Side-chain swaps in a nanobody against a VOC domain protein

The target was a VOC domain-containing protein from Actinomycetes, and the sequence used may be a single domain of it: MERVAFTSSSIAHVRLTVTDIERSRQFYESVFGWPVLIEVPENADEPTRNQLSFLFGGVIYDLGGTLLGLRPVAADRFDEDRVGLDHIAFRLASKDELDSAAAHLDELGVAHEPVKDIGPSYILEFRDPDNIALELTAPK

Its site combined helix, strand and loop, and the binder set against it was a 116-residue nanobody (VHH) with this starting sequence: QLQLVESGGGLVQAGGSLRLSCTASGSTVLMGWFRQGPGKEREFVAVIIVKYGLTDYVDSVKGRFTISRDNAKNTLYLQMNSLKSEDTAVYYCNAMSESDYKTLYWGKGTRVTVSS

Backbone model:
């Protein structure tokens, strides 16, 4: 077989399409605590808004090796059975951190599945405000 | 608090090229170029997200202008090719500080004149 002409390793960025930027920011910032990398300043003039139009009124978070953006342009609800995305999983260092995350979600009132043992790892499944399927995963 | 210093403006014939520079005094998350032509409103020209090099341009300069950055020198560039008389303007650098991502800072500008 011929070799592929390039090598890829990791996801550089993902942008999630959401319906309500304020609701989604409240969720992701309270659940994950990622630092905001870029947002539109509250007092931006029109030229500045044009400069930042690639955000579509949203925000970009810095996950340390990946960027995650929220793009508030949709009016529908996520369904993992439509062509597109099934879910996104975020890595935690340990089972203890995953148990702490479950308690954190409980404190926030965010519904979630029980922590599951799937063999090589543990997982914790939950949903964002648009029903986007999210997962935390930790190695054994 | 963030300071931006532009350079590289000048007089150039239509069809010619110029490279503008802008040096920032601190870490930035976003840098860009605006311009203000005679009797006109200031308009967006180009932007770069510093960490990943993501760029965007106003339609009128696409294919002719290239925004880039030298991370070691903390310097932003605008390579302007195939210049037209309507590109005549004062060009301003701006940036969003890493420590204060809610505030845009502006340079004092550098003048570009394109003669026909």

Numbering runs sequentially along each chain, not by an antibody scheme. On the target, the site included helical residues P47, T48, N50, Q51, L52 and F54, strand residues H13, I60, D62 and L67, and loop residues V36, L37, I38, P41, G64, G65 and T66. Every structure and outcome here was computed by a predictive model, not measured. Each mutant was built from, and compared with, the best design so far, called the current lead.

The first mutant, K51R, exchanged one positive side chain for another in the binder's CDR2. The starting design could not be placed reliably on the target, so K51 had no assignable partners. If adopted, the swap was predicted to roughly match the current lead as a binder. The mutant's placement was also uncertain, and lysine stayed.

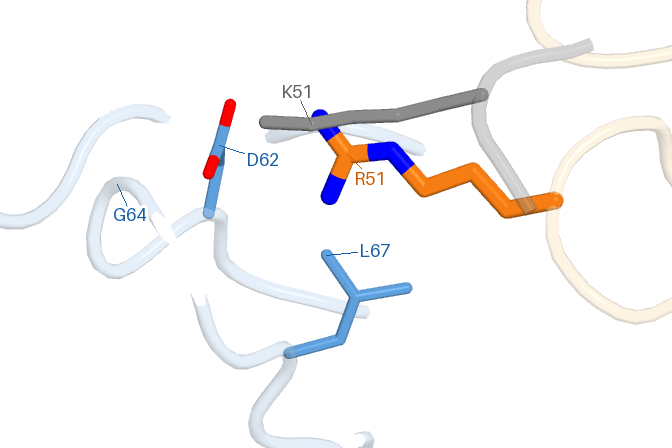
K51R beside target D62, G64 and L67, with the old side chain gray, the new one orange and target residues blue, as in all the close-ups. Here and below, any dashes link polar atoms that lie close in one sampled model; a bond that most other predictions lack is treated as absent in the text.

N94D put an acid in place of an amide at the base of CDR3, where the partners of N94 were likewise unknown. No real effect on affinity was expected. The complex remained too uncertain to interpret, and the swap was set aside.

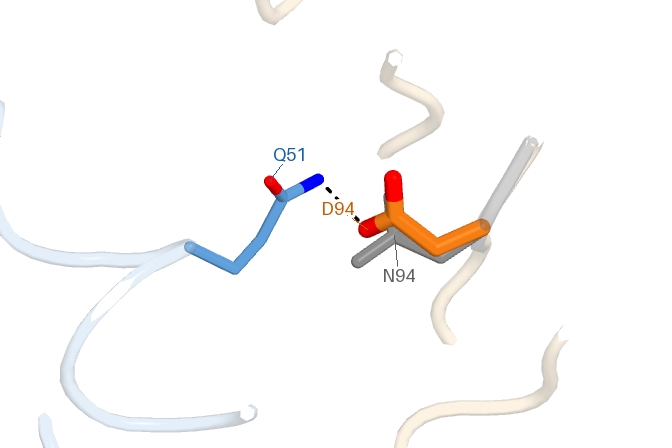
N94D near target Q51, with the old binder laid onto the new pose.

I49L moved the branch point of a hydrophobic CDR2 side chain whose contacts were still undefined. Against the target, this mutant was predicted to perform better than the current lead, and it took over that role. The binder now had a credible placement, with L49 resting on target L37 and I38. Leucine branches farther from the backbone than isoleucine, which may have fitted this greasy patch better.

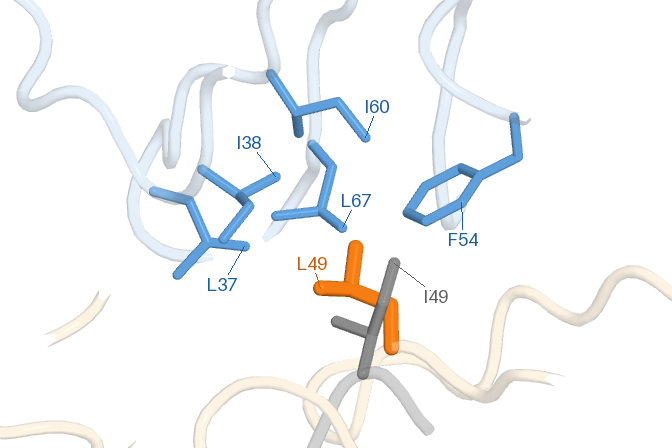
I49L among target L37, I38, F54, I60 and L67.

L30M changed a CDR1 leucine that lay against target Q51 and F54. The takeaway was that predicted binding deteriorated, so leucine stayed. The mutant had no dependable placement, leaving no contacts to explain why the more flexible methionine did worse in this background.

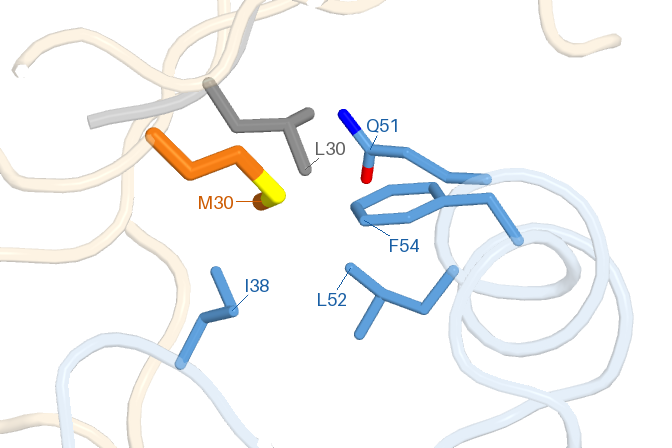
L30M with target I38, Q51, L52 and F54.

G32T added a small polar side chain just after CDR1, where glycine only grazed target Q51. Grafting it onto the current lead left the modelled grip about the same, and it was not kept. T32 pressed against Q51 and hydrogen-bonded to it. Elsewhere, contacts formed with target N50, S53 and F54, while binder V47 left target Q51, K51 left target D62, and Y52 lost its hydrogen bond to target G65. Gains and losses may have cancelled.

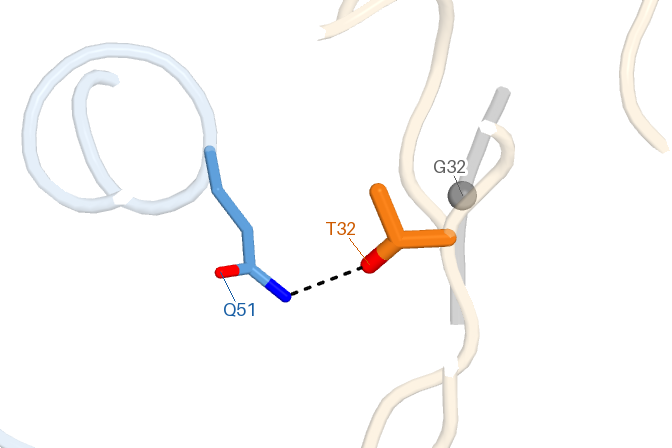
G32T next to target Q51.

N94P replaced an asparagine that, in the current lead, hydrogen-bonded to target Q51. With this swap made, the current lead was predicted to be by far the better binder. The mutant could not be positioned with confidence. Proline lacks both the side-chain amide and the backbone NH, so it probably removed the bond and disturbed the strand leading into CDR3.

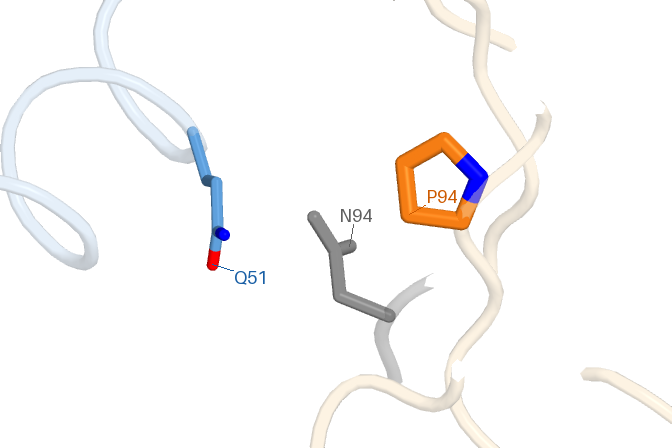
N94P next to target Q51.

G32N placed an amide where glycine had skimmed target Q51. The expected effect on affinity was severely detrimental, and no reliable binding arrangement emerged. Since threonine had been tolerated, the position evidently had some room, but perhaps not enough for a side chain that reaches farther.

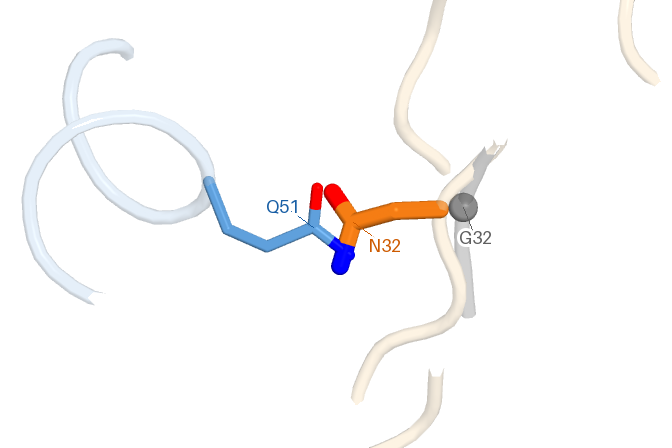
G32N near target Q51, with the mutant laid onto the earlier design's pose.

Y52F removed the hydroxyl from a CDR2 tyrosine that touched target G65 and L67 and hydrogen-bonded to the G65 backbone. In the prediction, this mutant performed worse than the current lead. The ring still met target G65 and L67, and now T66, but the hydrogen bond was gone. Binder K51 also left target D62, while Y101 settled on target E39. The hydroxyl may have helped hold CDR2 against this target loop.

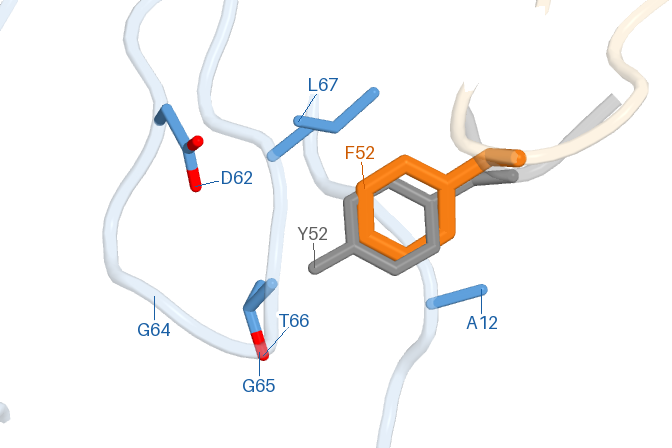
Y52F with target A12, D62, G64, G65, T66 and L67.

M96S shortened a CDR3 methionine that leaned on target T48 and L52. The upshot was weaker predicted binding. Serine found no consistent partner, and although the binder gained contacts at target N50 and T48, it lost others at P41, D62 and G65. A small polar group probably could not cover the helix as the long nonpolar one had.

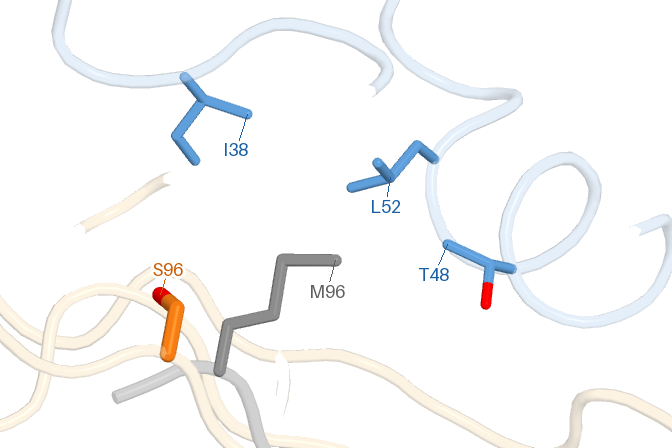
M96S with target I38, T48 and L52.

Y52R put a flexible cation in place of the ring that lay on target G65 and L67 and bonded to the G65 backbone. Adding it to the current lead greatly loosened the computed grip, and the binder's position became uncertain. Together with the milder loss for phenylalanine, this suggested that the aromatic ring mattered in addition to its hydroxyl.

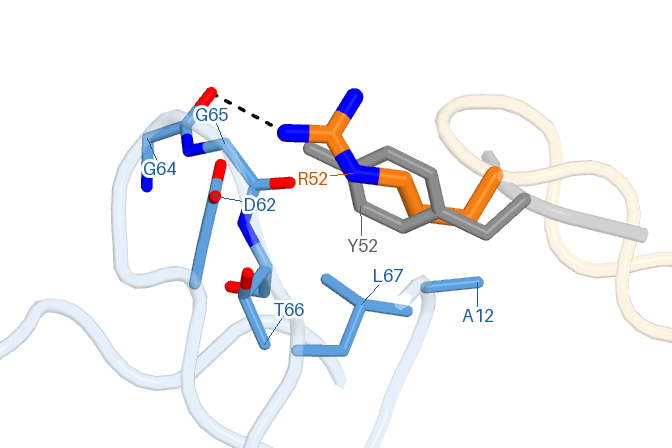
Y52R with target A12, D62, G64, G65, T66 and L67.

Y101K changed a CDR3 tyrosine that made only glancing contact with target L37, E39 and P41. With this swap in place, the current lead was predicted to be outperformed, so I49L/Y101K was carried forward. Lysine merely brushed target V36, L37 and P41, while binder K51 lost its contact with target D62 and Y52 its bond to target G65. These contacts did not explain the gain, though a positive charge may have suited the neighbourhood of the acidic target E39.

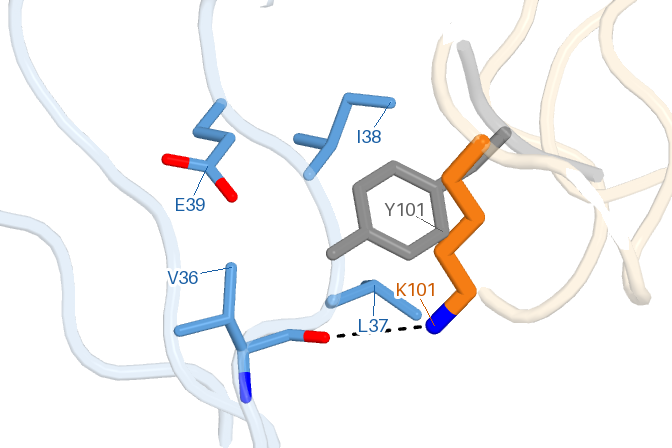
Y101K beside target V36, L37, I38 and E39.

L30F introduced a ring where leucine touched target Q51 and F54. The predicted effect on affinity was detrimental. F30 reached target I38, Q51 and L52 but not F54, and binder Y52 regained its bond to target G65. The rigid ring may have fitted awkwardly despite its new neighbours.

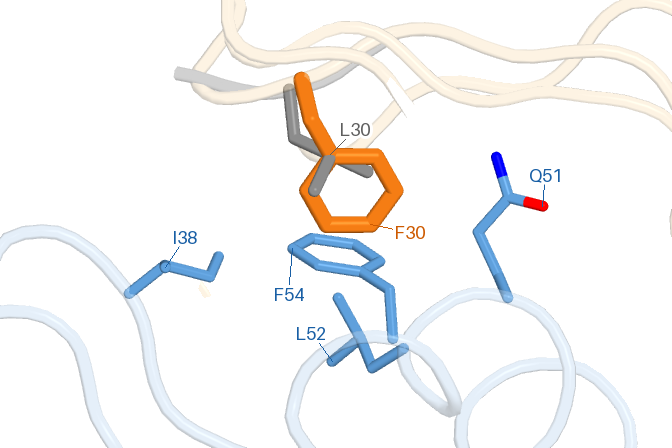
L30F with target I38, Q51, L52 and F54.

G32L set a hydrophobic side chain at the glycine that lay just within reach of target Q51. Against the target, the mutant was computed to perform far worse than the current lead, and it had no trustworthy placement. Leucine and asparagine differ in polarity but are similar in shape, which pointed to crowding as their shared problem.

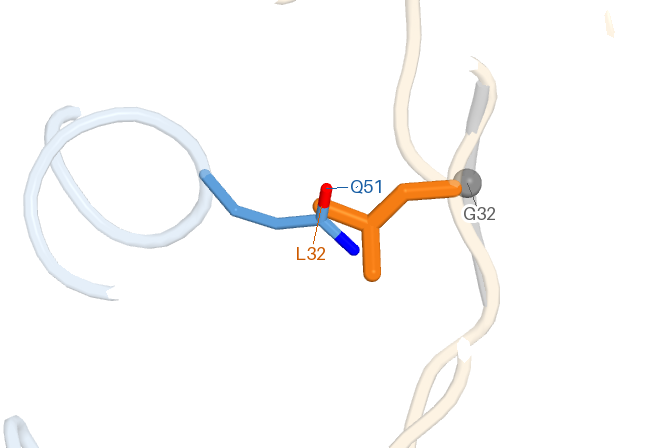
G32L near target Q51, with the mutant laid onto the earlier design's pose.

L49F enlarged the leucine seated on target L37 and I38. The takeaway here was that predicted binding deteriorated sharply. F49 kept both partners and added target F54 and L67, and binder Y52 bonded to target G65 again, but binder L30 and D56 both lost contact with F54. The ring probably displaced its neighbours. With isoleucine also inferior to leucine, this position appeared to select for shape as well as hydrophobicity.

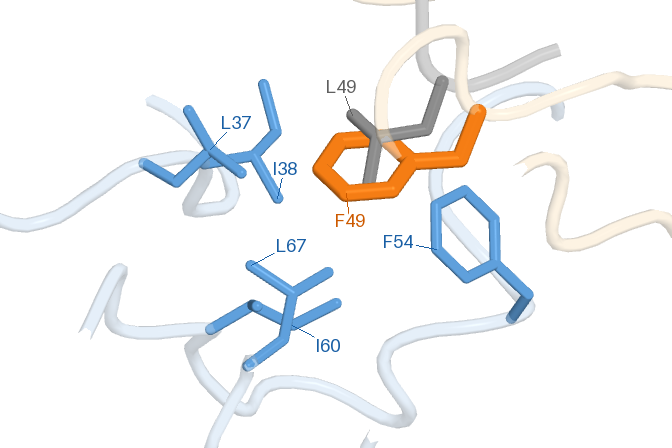
L49F among target L37, I38, F54, I60 and L67.

K102L removed the charge from a CDR3 residue that rested on target P41. Grafted onto the current lead, it loosened the predicted grip. Leucine touched the same proline, so the contacts offered no explanation. Lysine's charge may have been useful near the target's acidic residues or in facing solvent.

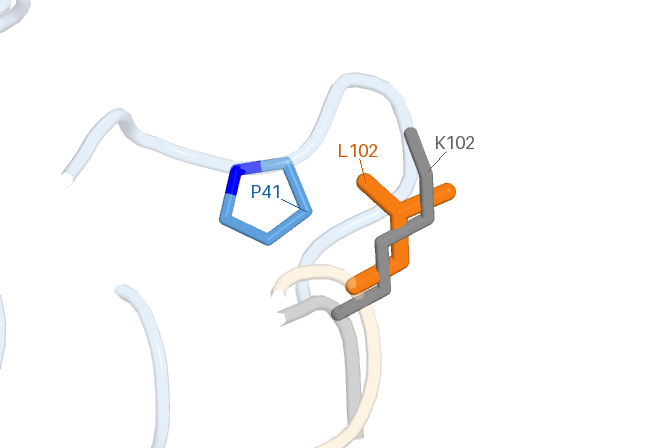
K102L against target P41.

L30M was then made in the I49L/Y101K background, where leucine still lay against target Q51 and F54. If adopted, it was expected to outperform the current lead, and L30M/I49L/Y101K was carried forward. M30 nestled against target Q51 and L52, binder L49 traded target L37 for F54, and Y52 recovered its bond to target G65. Methionine may have adapted to the helix as phenylalanine could not, but only in a suitable setting. The same swap had lowered predicted binding before, and Y101K was the sole difference between the two backgrounds.

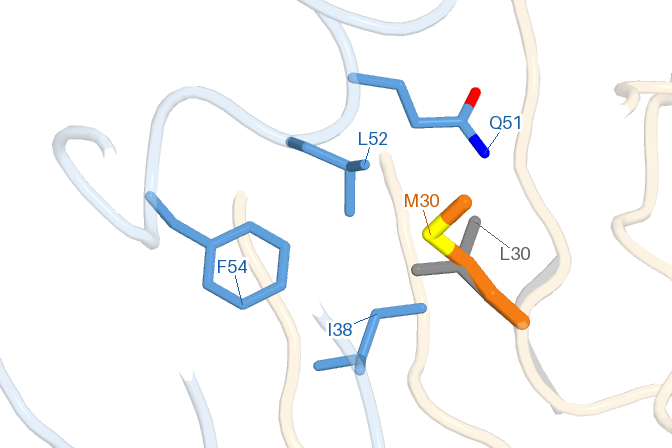
L30M with target I38, Q51, L52 and F54.

L104W put the largest side chain near the end of CDR3, where leucine touched target T48. The modelled effect on affinity was strongly detrimental. No convincing placement remained, possibly because the indole was too bulky to lie beside the target helix.

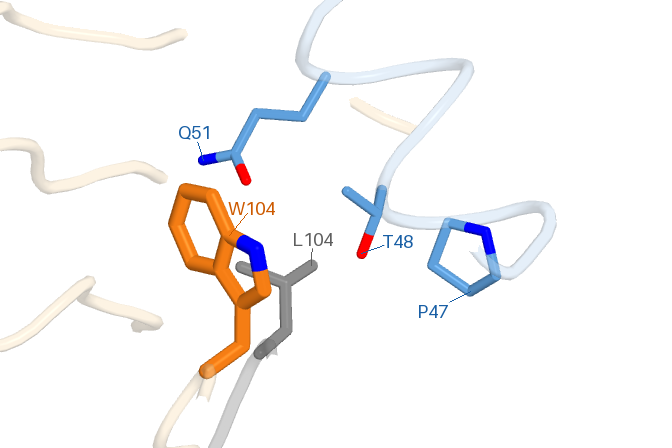
L104W with target P47, T48 and Q51.

N94S shortened the residue that hydrogen-bonded to target Q51. This mutant was predicted to perform worse than the current lead. Serine also bonded to Q51, and binder L104 gained contacts with target P47 and Q51, so no lost interaction accounted for the result. Asparagine's longer reach may have given the bond better geometry.

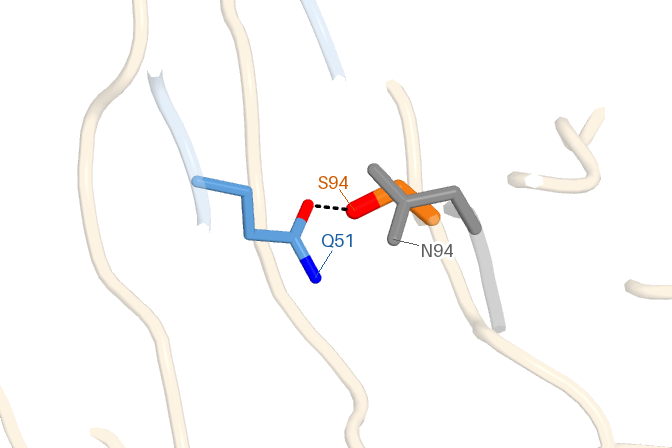
N94S next to target Q51.

The best design overall was L30M/I49L/Y101K, which was predicted to bind far better than the start, with a moderately confident interface: QLQLVESGGGLVQAGGSLRLSCTASGSTVMMGWFRQGPGKEREFVAVILVKYGLTDYVDSVKGRFTISRDNAKNTLYLQMNSLKSEDTAVYYCNAMSESDKKTLYWGKGTRVTVSS

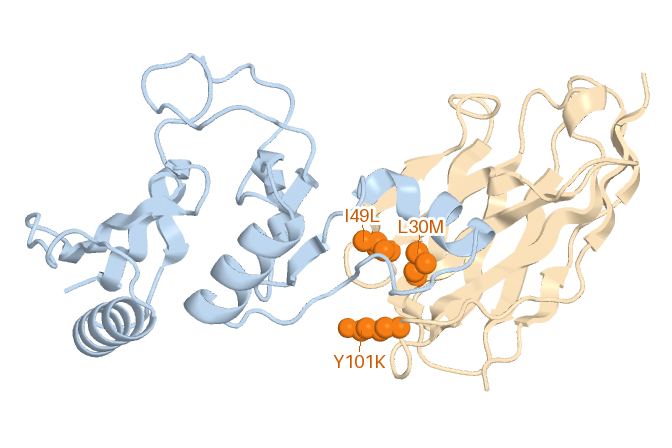
The whole final complex, with the target pale blue, the binder pale orange and the side chains that differ from the start as orange spheres.

Taken together, the predictions favored a binder that enclosed the target helix, especially Q51 and F54. In the best design, binder M30, F34, F44 and V47 surrounded target Q51 while N94 hydrogen-bonded to it, and binder V47, L49, L54 and D56 gathered around target F54. Binder F34, L104 and W106 covered target P47 and T48. At one edge, binder K51 formed a salt bridge with target D62, and Y52 lay on target L67 while hydrogen-bonding to D62 and the G65 backbone. At another, binder K101 bonded to the backbone of target V36, with V29 on target L37 and K102 on target P41. Several of these binder positions were never varied, so their roles rested on the modelled structure alone.

Among the binder positions tested, the predictions favored leucine at 49, tyrosine at 52, asparagine at 94, methionine at 96, leucine at 104 and lysines at 101 and 102, with methionine at 30 only once K101 was present. Position 32 did best when small, as glycine or threonine. They disfavored aromatic bulk at 30, 49 and 104, longer side chains at 32, proline at 94, serine at 94 or 96, leucine at 102, and loss of either the hydroxyl or the ring at 52. Extra contacts alone did not ensure better predicted binding, which seemed to depend more on side chains that fitted the target and left room for their neighbours.